User: Which surface of the target, quinol monooxygenase, does this nanobody cover?
Target sequence: MSDSVVAVVTFRPLPGRGPEVVELLAPIIAGVHEEPGCLLYALNEASDGSFWFVEKWATAADAERHSRSSPALPVLAERLSPLLEGVPVIVQGVAHPLGDPVKGAL
Starting nanobody sequence: QVQLVEYGGGSVQAGGYLRLSCVASGSIFSIYYNGWYRQAPGKERELVASINSDGILNYADSVKGRFTISRDNAKNTVYLQMNSLKPEDTAVYYCAALTRQNYLILYWGQGTQVTVSS

In silico complex, binder last:
Amino acid sequence: MSDSVVAVVTFRPLPGRGPEVVELLAPIIAGVHEEPGCLLYALNEASDGSFWFVEKWATAADAERHSRSSPALPVLAERLSPLLEGVPVIVQGVAHPLGDPVKGAL
Amino acid sequence: QVQLVEYGGGSVQAGGYLRLSCVASGSIFSIYYNGWYRQAPGKERELVASINSDGILNYADSVKGRFTISRDNAKNTVYLQMNSLKPEDTAVYYCAALTRQNYLILYWGQGTQVTVSS
């Protein structure tokens, strides 16, 4: 039985700083992909310049370990946060897999 | 929601020592990372030492063996013991913290000057 966790993290770069954000995140994302239980950690960009991560973690314990102890987080806080307007917004929720079991679930 | 205040900066001759302290107040129970950073004139701010809630320590190569970070949870205080100081250690030293409530936001102290004369 999988107790996987899905989260969305949204944020907005300062004007003109989007390309710098992408460049910064590339090696950080690669490191997060090696963390235990990381099933998805994917960066997306909207047409208005905002970004979001879609994350999937194999268990709640894996997600909690990432949020408490990941070596990526201090680096993001030091390097990413100065490039952003405001603070990232994190949404984590309960899945409702409806319809096709592949298309209706992450 | 976290305030950090540094103490212990000053002037010292090369080979000397200083002990910096950083006192935290506010929503301190959510802190999971503490770091000491420094910025010399004309240089980027750099990590000097850090400690996380799992007790994992990190040091910059330039200070390994000379500096020690430690935390006293009863006093909500993080220390940086700086031994064998060199003129190259001259900088403003800042303490910083991360909390679980505000992912990716470092809280910073105001900084304390350390000056090492030859």
């Amino acid at each position: 039985m999988s107790d996987s966790v899905v989260a969305v993290v949204t944020f907005r770069p300062l004007p003109g700083r989007g390309p710098e954000v992408v460049e910064l995140l590339a090696p950080i994302i690669a490191g997060v992909h090696e963390e235990p239980g990381c099933l998805l950690y994917a960066l997306n960009e909207a047409s208005d310049g905002s970004f979001w991560f879609v994350e999937k973690w194999a268990t709640a314990a894996d997600a909690e370990r990432h949020s408490r102890s990941s070596p990526a987080l201090p680096v993001l806080a030091e390097r990413l946060s100065p490039l952003l307007e405001g603070v990232p917004v994190i949404v984590q929720g309960v899945a409702h897999p409806l319809g096709d079991p592949v298309k209706g679930a992450l | 929601q976290v305030q950090l205040v540094e103490y212990g900066g000053g002037s010292v001759q090369a080979g000397g020592y200083l002990r910096l302290s950083c006192v935290a107040s506010g929503s301190i129970f959510s802190i999971y990372y503490n770091g000491w950073y420094r910025q010399a004139p004309g240089k980027e701010r750099e990590l000097v030492a850090s400690i996380n809630s799992d007790g994992i320590l990190n040091y910059a190569d330039s200070v390994k063996g000379r500096f020690t970070i430690s935390r006293d949870n009863a006093k909500n205080t993080v220390y940086l013991q700086m031994n064998s100081l060199k003129p190259e250690d001259t900088a403003v030293y800042y303490c910083a913290a991360l909390t679980r409530q505000n992912y990716l936001i470092l809280y910073w102290g105001q900084g304390t000057q350390v000056t090492v004369s030859s």

Advisor: Mostly a helical surface, with a greasy patch beside a polar, charged stretch. The patch includes the target's L73, P74, L76 and A77, with V87, P88 and I90 close by; S67, R68 and S69 form the polar stretch, and E78 adds an acid. The binder's CDR3 covers most of the greasy part: L98 sits on P74 and A77, L104 on L73, L76 and P88, I105 on V87, and L106 on A77 and E78. Y103 reaches S67 and I90, while R100 lies against R68. From CDR1, Y32 covers R68 and Y33 covers P74. In CDR2, D54 hydrogen-bonds to S69, and framework Y37 rests on E78. Residues are numbered sequentially along each chain, not by an antibody scheme. Structures and binding changes alike are computed, not measured: each change reflects how a structure prediction model scores that variant's interface.

User: The starting nanobody is the first reference, then. What happens to predicted binding when the binder carries Y32→E/L98→F/I105→L? That changes the residues over R68, over P74 and A77, and over V87.

Advisor: Binding probably deteriorates, according to the model, so the reference stays. No reliable placement emerges for the three new side chains, so their contacts can't be read. E32 would bring an acid towards the target's basic R68, which ought to suit it, so charge at that position doesn't explain the loss. The three mutations can't be separated.

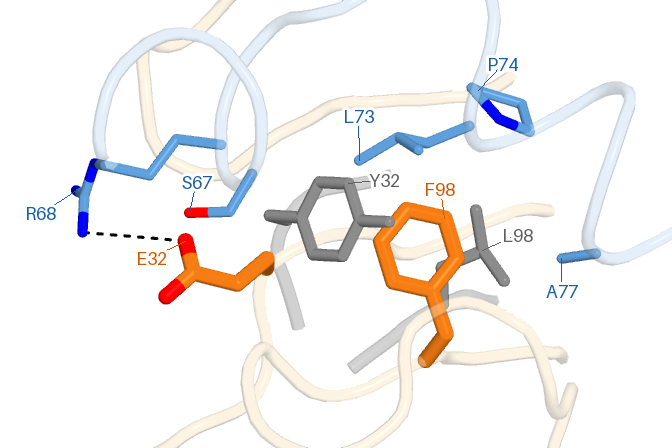
Close-up of Y32→E and L98→F near the target's S67, R68, L73, P74 and A77, with the old side chains gray, the new ones orange and the target's residues blue. Here and below, any dashes link polar atoms that lie close in one sampled model; only those that persist from model to model count as bonds in the text.

User: Should I expect S53→T/L104→V/L106→R to leave predicted binding intact, or change it? S53 only grazes R68, but L104 covers L73, L76 and P88 and also hydrogen-bonds to S81 through its backbone. L106 lies on A77 and E78.

Advisor: Change it, for the worse, in the model's estimate. This design isn't carried forward. Its interface is too uncertain to assign new contacts. One likely contributor is R106, which puts a charge where a greasy side chain met A77, although its neighbour E78 is acidic. T53 and V104 change at the same time, so the blame can't be assigned.

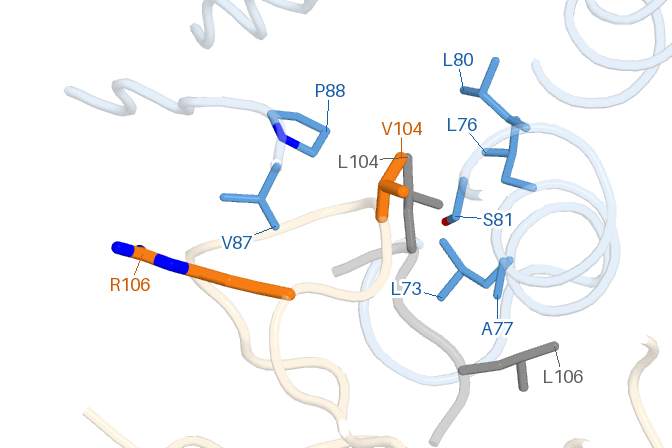
Close-up of L104→V and L106→R near the target's L73, L76, A77, L80, S81, V87 and P88.

User: Is predicted binding impaired by Y32→L/Y33→G/L106→M? The originals cover R68, P74, and A77 with E78, respectively.

Advisor: Yes, the prediction has it impaired, and the reference is unchanged. The model doesn't settle on a trustworthy arrangement for any of the three. G33 has no side chain to cover the target's P74, which may contribute, but this design can't isolate that effect from the other two mutations.

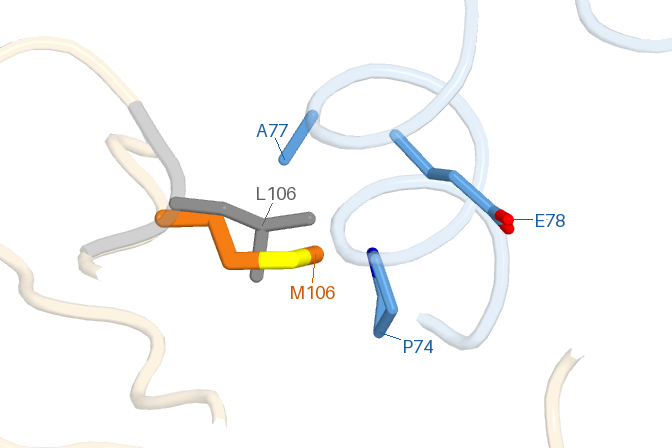
Close-up of L106→M, laid onto the earlier design's pose, near the target's P74, A77 and E78.

User: Is Y33→L/S53→D harmful or helpful to the modelled complex? Y33 sits on P74, and S53 makes only slight contact with R68.

Advisor: Harmful, by the model's reckoning, so neither mutation is kept. The new contacts are unresolved. L33 is still greasy but loses the aromatic ring that faced P74, a possible cause. D53 offers R68 an opposite charge, yet the pair together still scores worse.

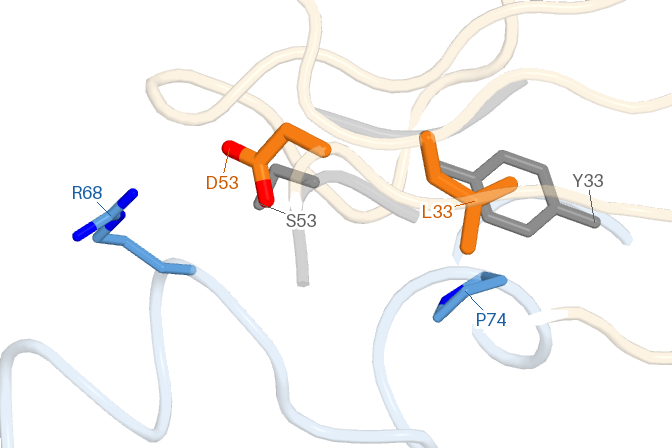
Close-up of Y33→L and S53→D, laid onto the earlier design's pose, near the target's R68 and P74.

User: What happens to predicted binding with Y32→W alone? It swaps one aromatic residue over R68 for a larger one.

Advisor: Binding probably stays level in the model, so the reference doesn't change. W32 keeps R68 and also reaches S69, L73 and P74, while the binder's L98 loses its contact with A77. The larger ring system plausibly explains the wider reach, but more contacts at one position don't bring a better overall prediction.

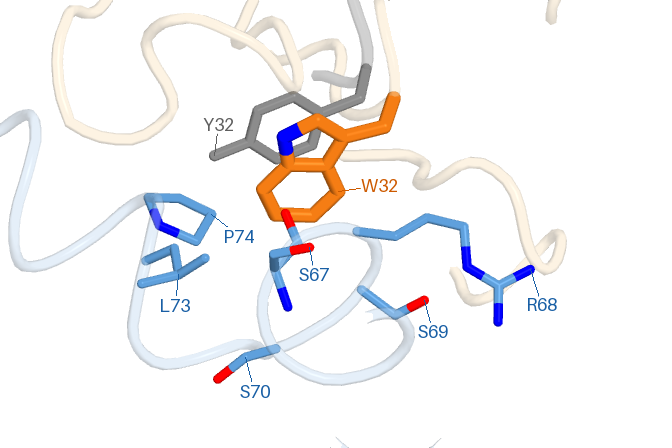
Close-up of Y32→W near the target's S67, R68, S69, S70, L73 and P74.

User: Should I expect D54→H/I105→Y to leave predicted binding intact, or change it? D54 hydrogen-bonds to S69, and I105 covers V87.

Advisor: A change for the worse is expected, and the reference remains. Neither replacement gets a dependable position. H54 lacks aspartate's full negative charge, which may matter this close to R68, but Y105 is also much bulkier than isoleucine. The loss belongs to the pair, not to either one.

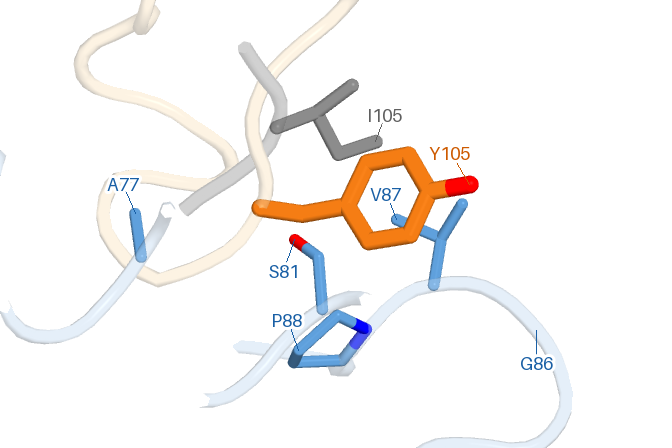
Close-up of I105→Y near the target's A77, S81, G86, V87 and P88.

User: Is predicted binding impaired by S53→G? This removes a small side chain that barely reaches R68.

Advisor: Not at all; the prediction shows a large improvement. S53→G is carried forward as the new reference. G53 now forms a backbone-to-backbone hydrogen bond with the target's R68. Y32 gains a hydrogen bond to E64 and contacts with E64 and S67, although L98 loses A77 and L104 loses its backbone hydrogen bond to S81. Having no side chain probably lets G53 come close to R68.

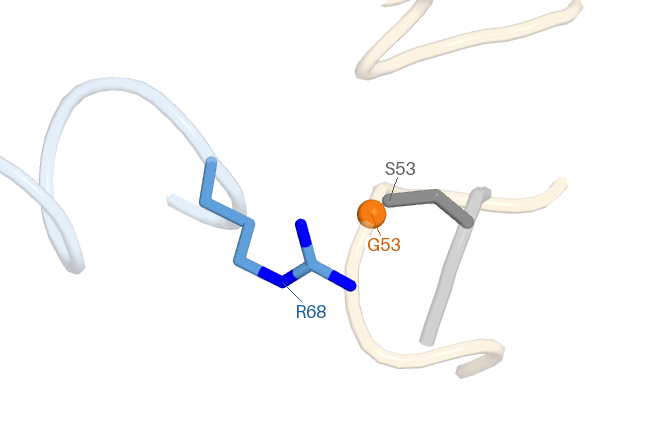
Close-up of S53→G near the target's R68.

User: With G53 in place, is Y32→L/L98→F/Y103→I harmful or helpful to the modelled complex? Y32 now touches E64, S67 and R68, L98 touches L73 and P74, and Y103 touches S67, L73 and I90.

Advisor: Helpful, according to the prediction: a clear further gain. All three mutations join G53 in the new reference. L32 keeps only S67, F98 covers L73, P74 and A77, and I103 keeps L73. The binder's N102 now hydrogen-bonds to the backbone of P88 and touches I90, while N52 loses a hydrogen bond to the backbone of S69. The extra greasy contact from F98 may help, but the gain belongs to the set.

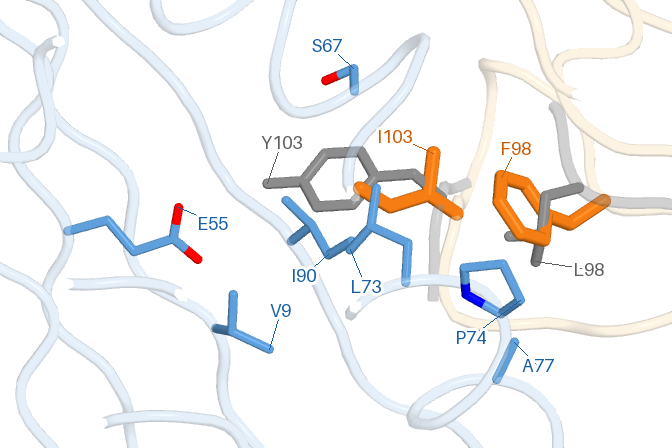
Close-up of L98→F and Y103→I near the target's V9, E55, S67, L73, P74, A77 and I90.

User: What happens to predicted binding when this reference takes Y33→V/G53→E/D54→E? Y33 covers P74 and G53 has its backbone bond to R68. D54 makes a salt bridge with R68 and a hydrogen bond to S69.

Advisor: Binding probably deteriorates sharply in the model, so all three originals stay. The new contacts can't be determined. E53 restores a side chain, and a large one, where glycine sits close to R68; that is a plausible problem. E54 keeps the negative charge, so loss of charge isn't the explanation, and the three effects remain entangled.

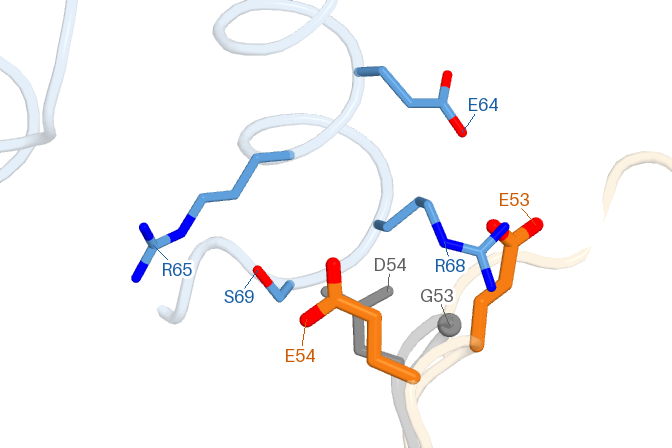
Close-up of G53→E and D54→E, laid onto the earlier design's pose, near the target's E64, R65, R68 and S69.

User: Should I expect N52→E to leave predicted binding intact, or change it? N52 rests on S69.

Advisor: Change it, for the worse, and by a large margin in the prediction. N52 stays in the reference. The model can't place E52 with confidence. As this is a single mutation, the loss does trace to position 52; a likely reason is that a longer, charged side chain suits the spot beside small S69 less well than neutral asparagine.

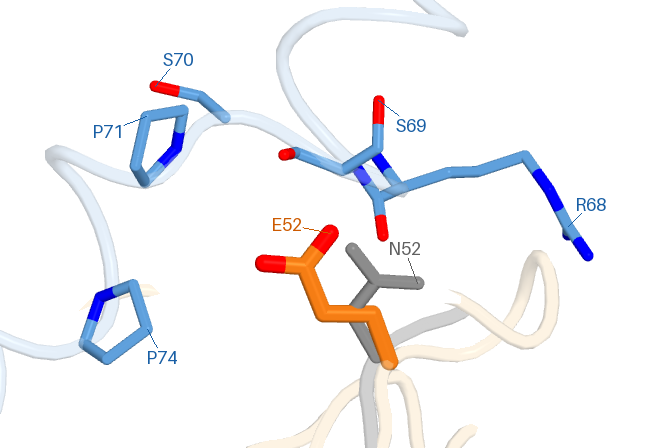
Close-up of N52→E, laid onto the earlier design's pose, near the target's R68, S69, S70, P71 and P74.

User: Is predicted binding impaired by D54→Y? Here the salt bridge to R68 and the hydrogen bond to S69 are both at stake.

Advisor: Yes, severely impaired in the model, and D54 is retained. There is no firm pose from which to read Y54's contacts. Tyrosine has no negative charge with which to pair with the target's R68, so the salt bridge can't survive. That probably accounts for at least part of the loss.

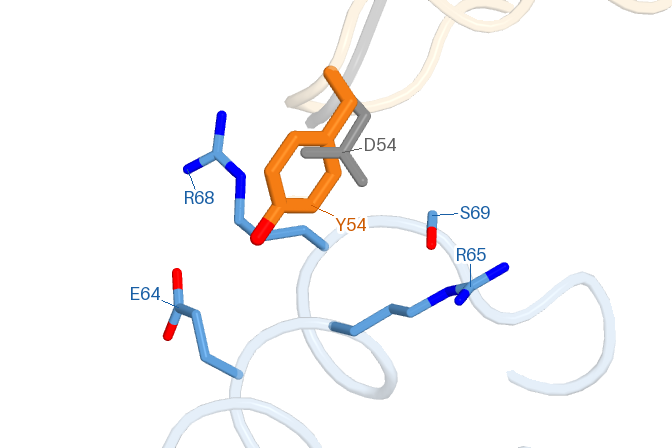
Close-up of D54→Y, laid onto the earlier design's pose, near the target's E64, R65, R68 and S69.

User: Is I31→L/L32→Y harmful or helpful to the modelled complex? I31 has no steady contact with the target, and L32 touches S67. The second mutation brings back the original tyrosine.

Advisor: Harmful, and strongly so in the prediction. The reference keeps I31 and L32. The new side chains have no well-defined positions, and the old contacts don't explain so large a drop. Tyrosine at 32 belonged to earlier designs that scored well, so its effect may depend on its surroundings, and I31→L could also contribute.

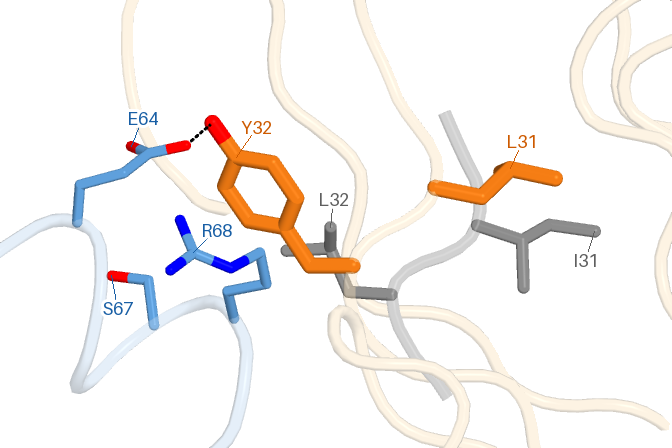
Close-up of I31→L and L32→Y near the target's E64, S67 and R68.

User: What happens to predicted binding with L106→A? The leucine covers A77 and E78.

Advisor: Binding probably deteriorates markedly, the model suggests, and L106 stays. A106 can't be positioned reliably. Only one residue changes, so the loss can be tied to it. Alanine is still nonpolar but much smaller, and it probably leaves A77 and E78 poorly covered.

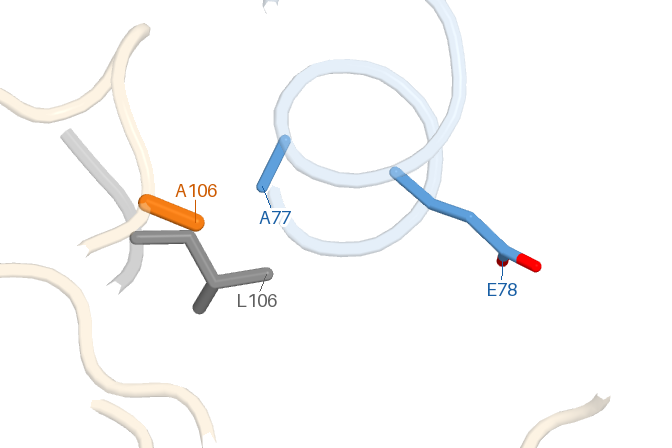
Close-up of L106→A near the target's A77 and E78.

User: Should I expect N52→R/L106→I to leave predicted binding intact, or change it? N52 sits on S69, and L106 again covers A77 and E78.

Advisor: Expect a change for the worse, a large one in the prediction. The reference is untouched. The variant's contacts are too uncertain to describe. R52 brings a bulky positive charge near the target's own R68, which could be unfavourable. I106 is about as large and greasy as leucine, but its separate effect is unknown.

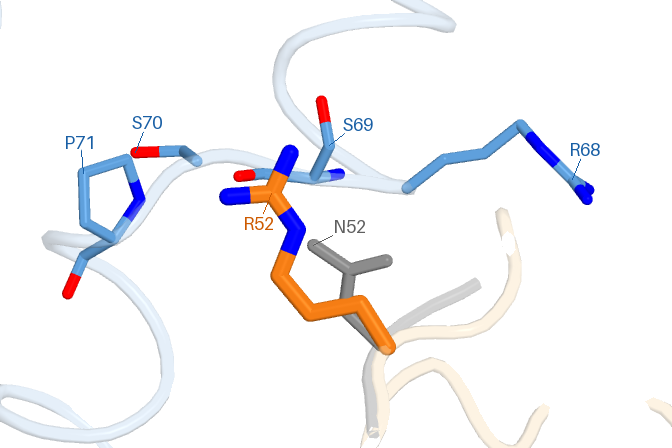
Close-up of N52→R, laid onto the earlier design's pose, near the target's R68, S69, S70 and P71.

User: Is predicted binding impaired by F98→I/Q101→E? F98 covers L73, P74 and A77, while Q101 has no steady contact with the target.

Advisor: Not at all; it's enhanced in the model, by a clear margin. Both mutations are carried into the new reference. I98 keeps P74 and A77 but gives up L73, and E101 still has no steady contact. I103 gains S67, while Y37 loses E78. A compact greasy side chain evidently still suits the patch at 98, but these contacts don't fully explain the gain or show which mutation provides it.

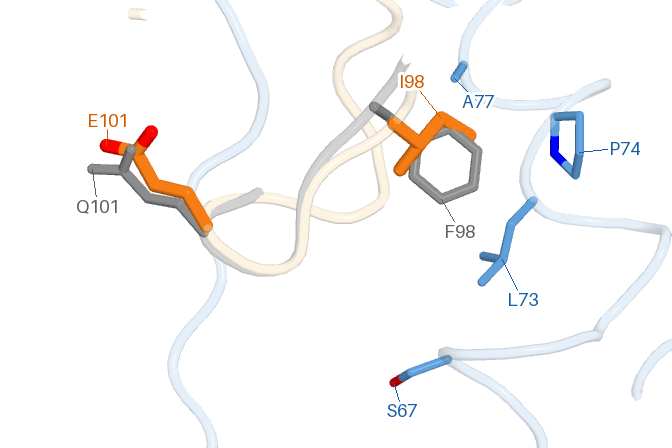
Close-up of F98→I and Q101→E near the target's S67, L73, P74 and A77.

User: Is N102→R harmful or helpful to the modelled complex? N102 hydrogen-bonds to the backbone of P88 and also touches I90.

Advisor: Harmful, with a large predicted loss, so N102 stays. R102 makes no steady contact with the target. I103 picks up I90 but loses S67 and L73, and L32 loses S67. The longer, charged arginine probably doesn't fit where asparagine did, and its neighbours' contacts change too.

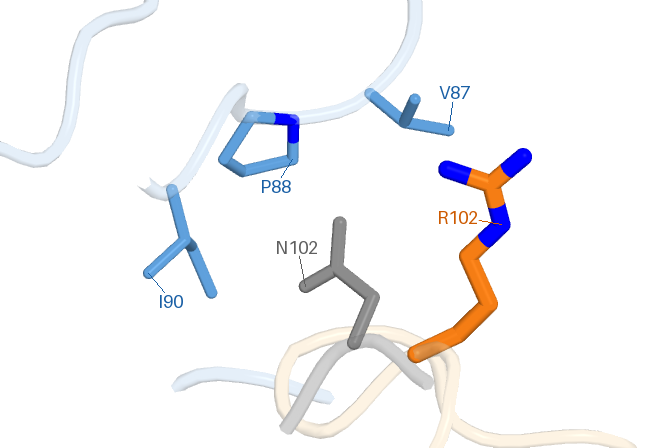
Close-up of N102→R near the target's V87, P88 and I90.

User: Which design comes out best overall, and what does it carry?

Advisor: The reference that emerged from F98→I/Q101→E. Relative to the starting nanobody, it carries Y32→L/S53→G/L98→I/Q101→E/Y103→I, and its predicted binding is far better.
Final nanobody sequence: QVQLVEYGGGSVQAGGYLRLSCVASGSIFSILYNGWYRQAPGKERELVASINGDGILNYADSVKGRFTISRDNAKNTVYLQMNSLKPEDTAVYYCAAITRENILILYWGQGTQVTVSS
The model is confident in this interface, which also includes two salt bridges from the binder: R45 to the target's E78, and R100 to E64. Whether the design binds in reality is unknown.

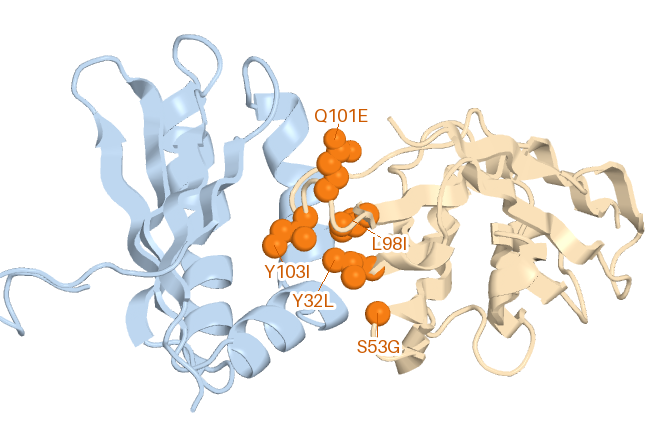
The whole final complex, with the target pale blue, the binder pale orange, and the side chains that differ from the start shown as orange spheres.

User: So what does this target want from a binder?

Advisor: The predictions favor a greasy CDR3 surface beside a precise polar CDR2. At 98, isoleucine covers P74 and A77; phenylalanine also appears in an improved design, so the position isn't limited to one shape. At 106, leucine is the safest choice over A77 and E78: alanine alone is costly, while arginine, methionine and isoleucine appear only in losing combinations. L104 over L76, P88 and I90, and I105 over V87, are also worth keeping, though their replacements were never tested alone. I103 suits S67 and L73 in the best design.

In CDR2, the clearest preference is glycine at 53, where its backbone meets R68. Threonine, aspartate and glutamate there all belong to losing combinations. Aspartate at 54 pairs with R68 and S69; tyrosine alone is strongly disfavoured, and histidine and glutamate fare badly in company. Neutral asparagine suits 52 beside S69, where glutamate alone is costly and arginine does poorly in a pair. Asparagine also suits 102, reaching P88 and I90, and arginine there is best avoided.

In CDR1, keep Y33 over P74, with the caution that glycine, leucine and valine were each tried only alongside other mutations. Position 32 depends on context: leucine serves the best design, yet it also appears in a losing one, and tryptophan merely matches the original tyrosine. Overall, the predictions favor keeping greasy cover over the patch, an acid facing R68, and no bulk or added charge where glycine or asparagine fits closely.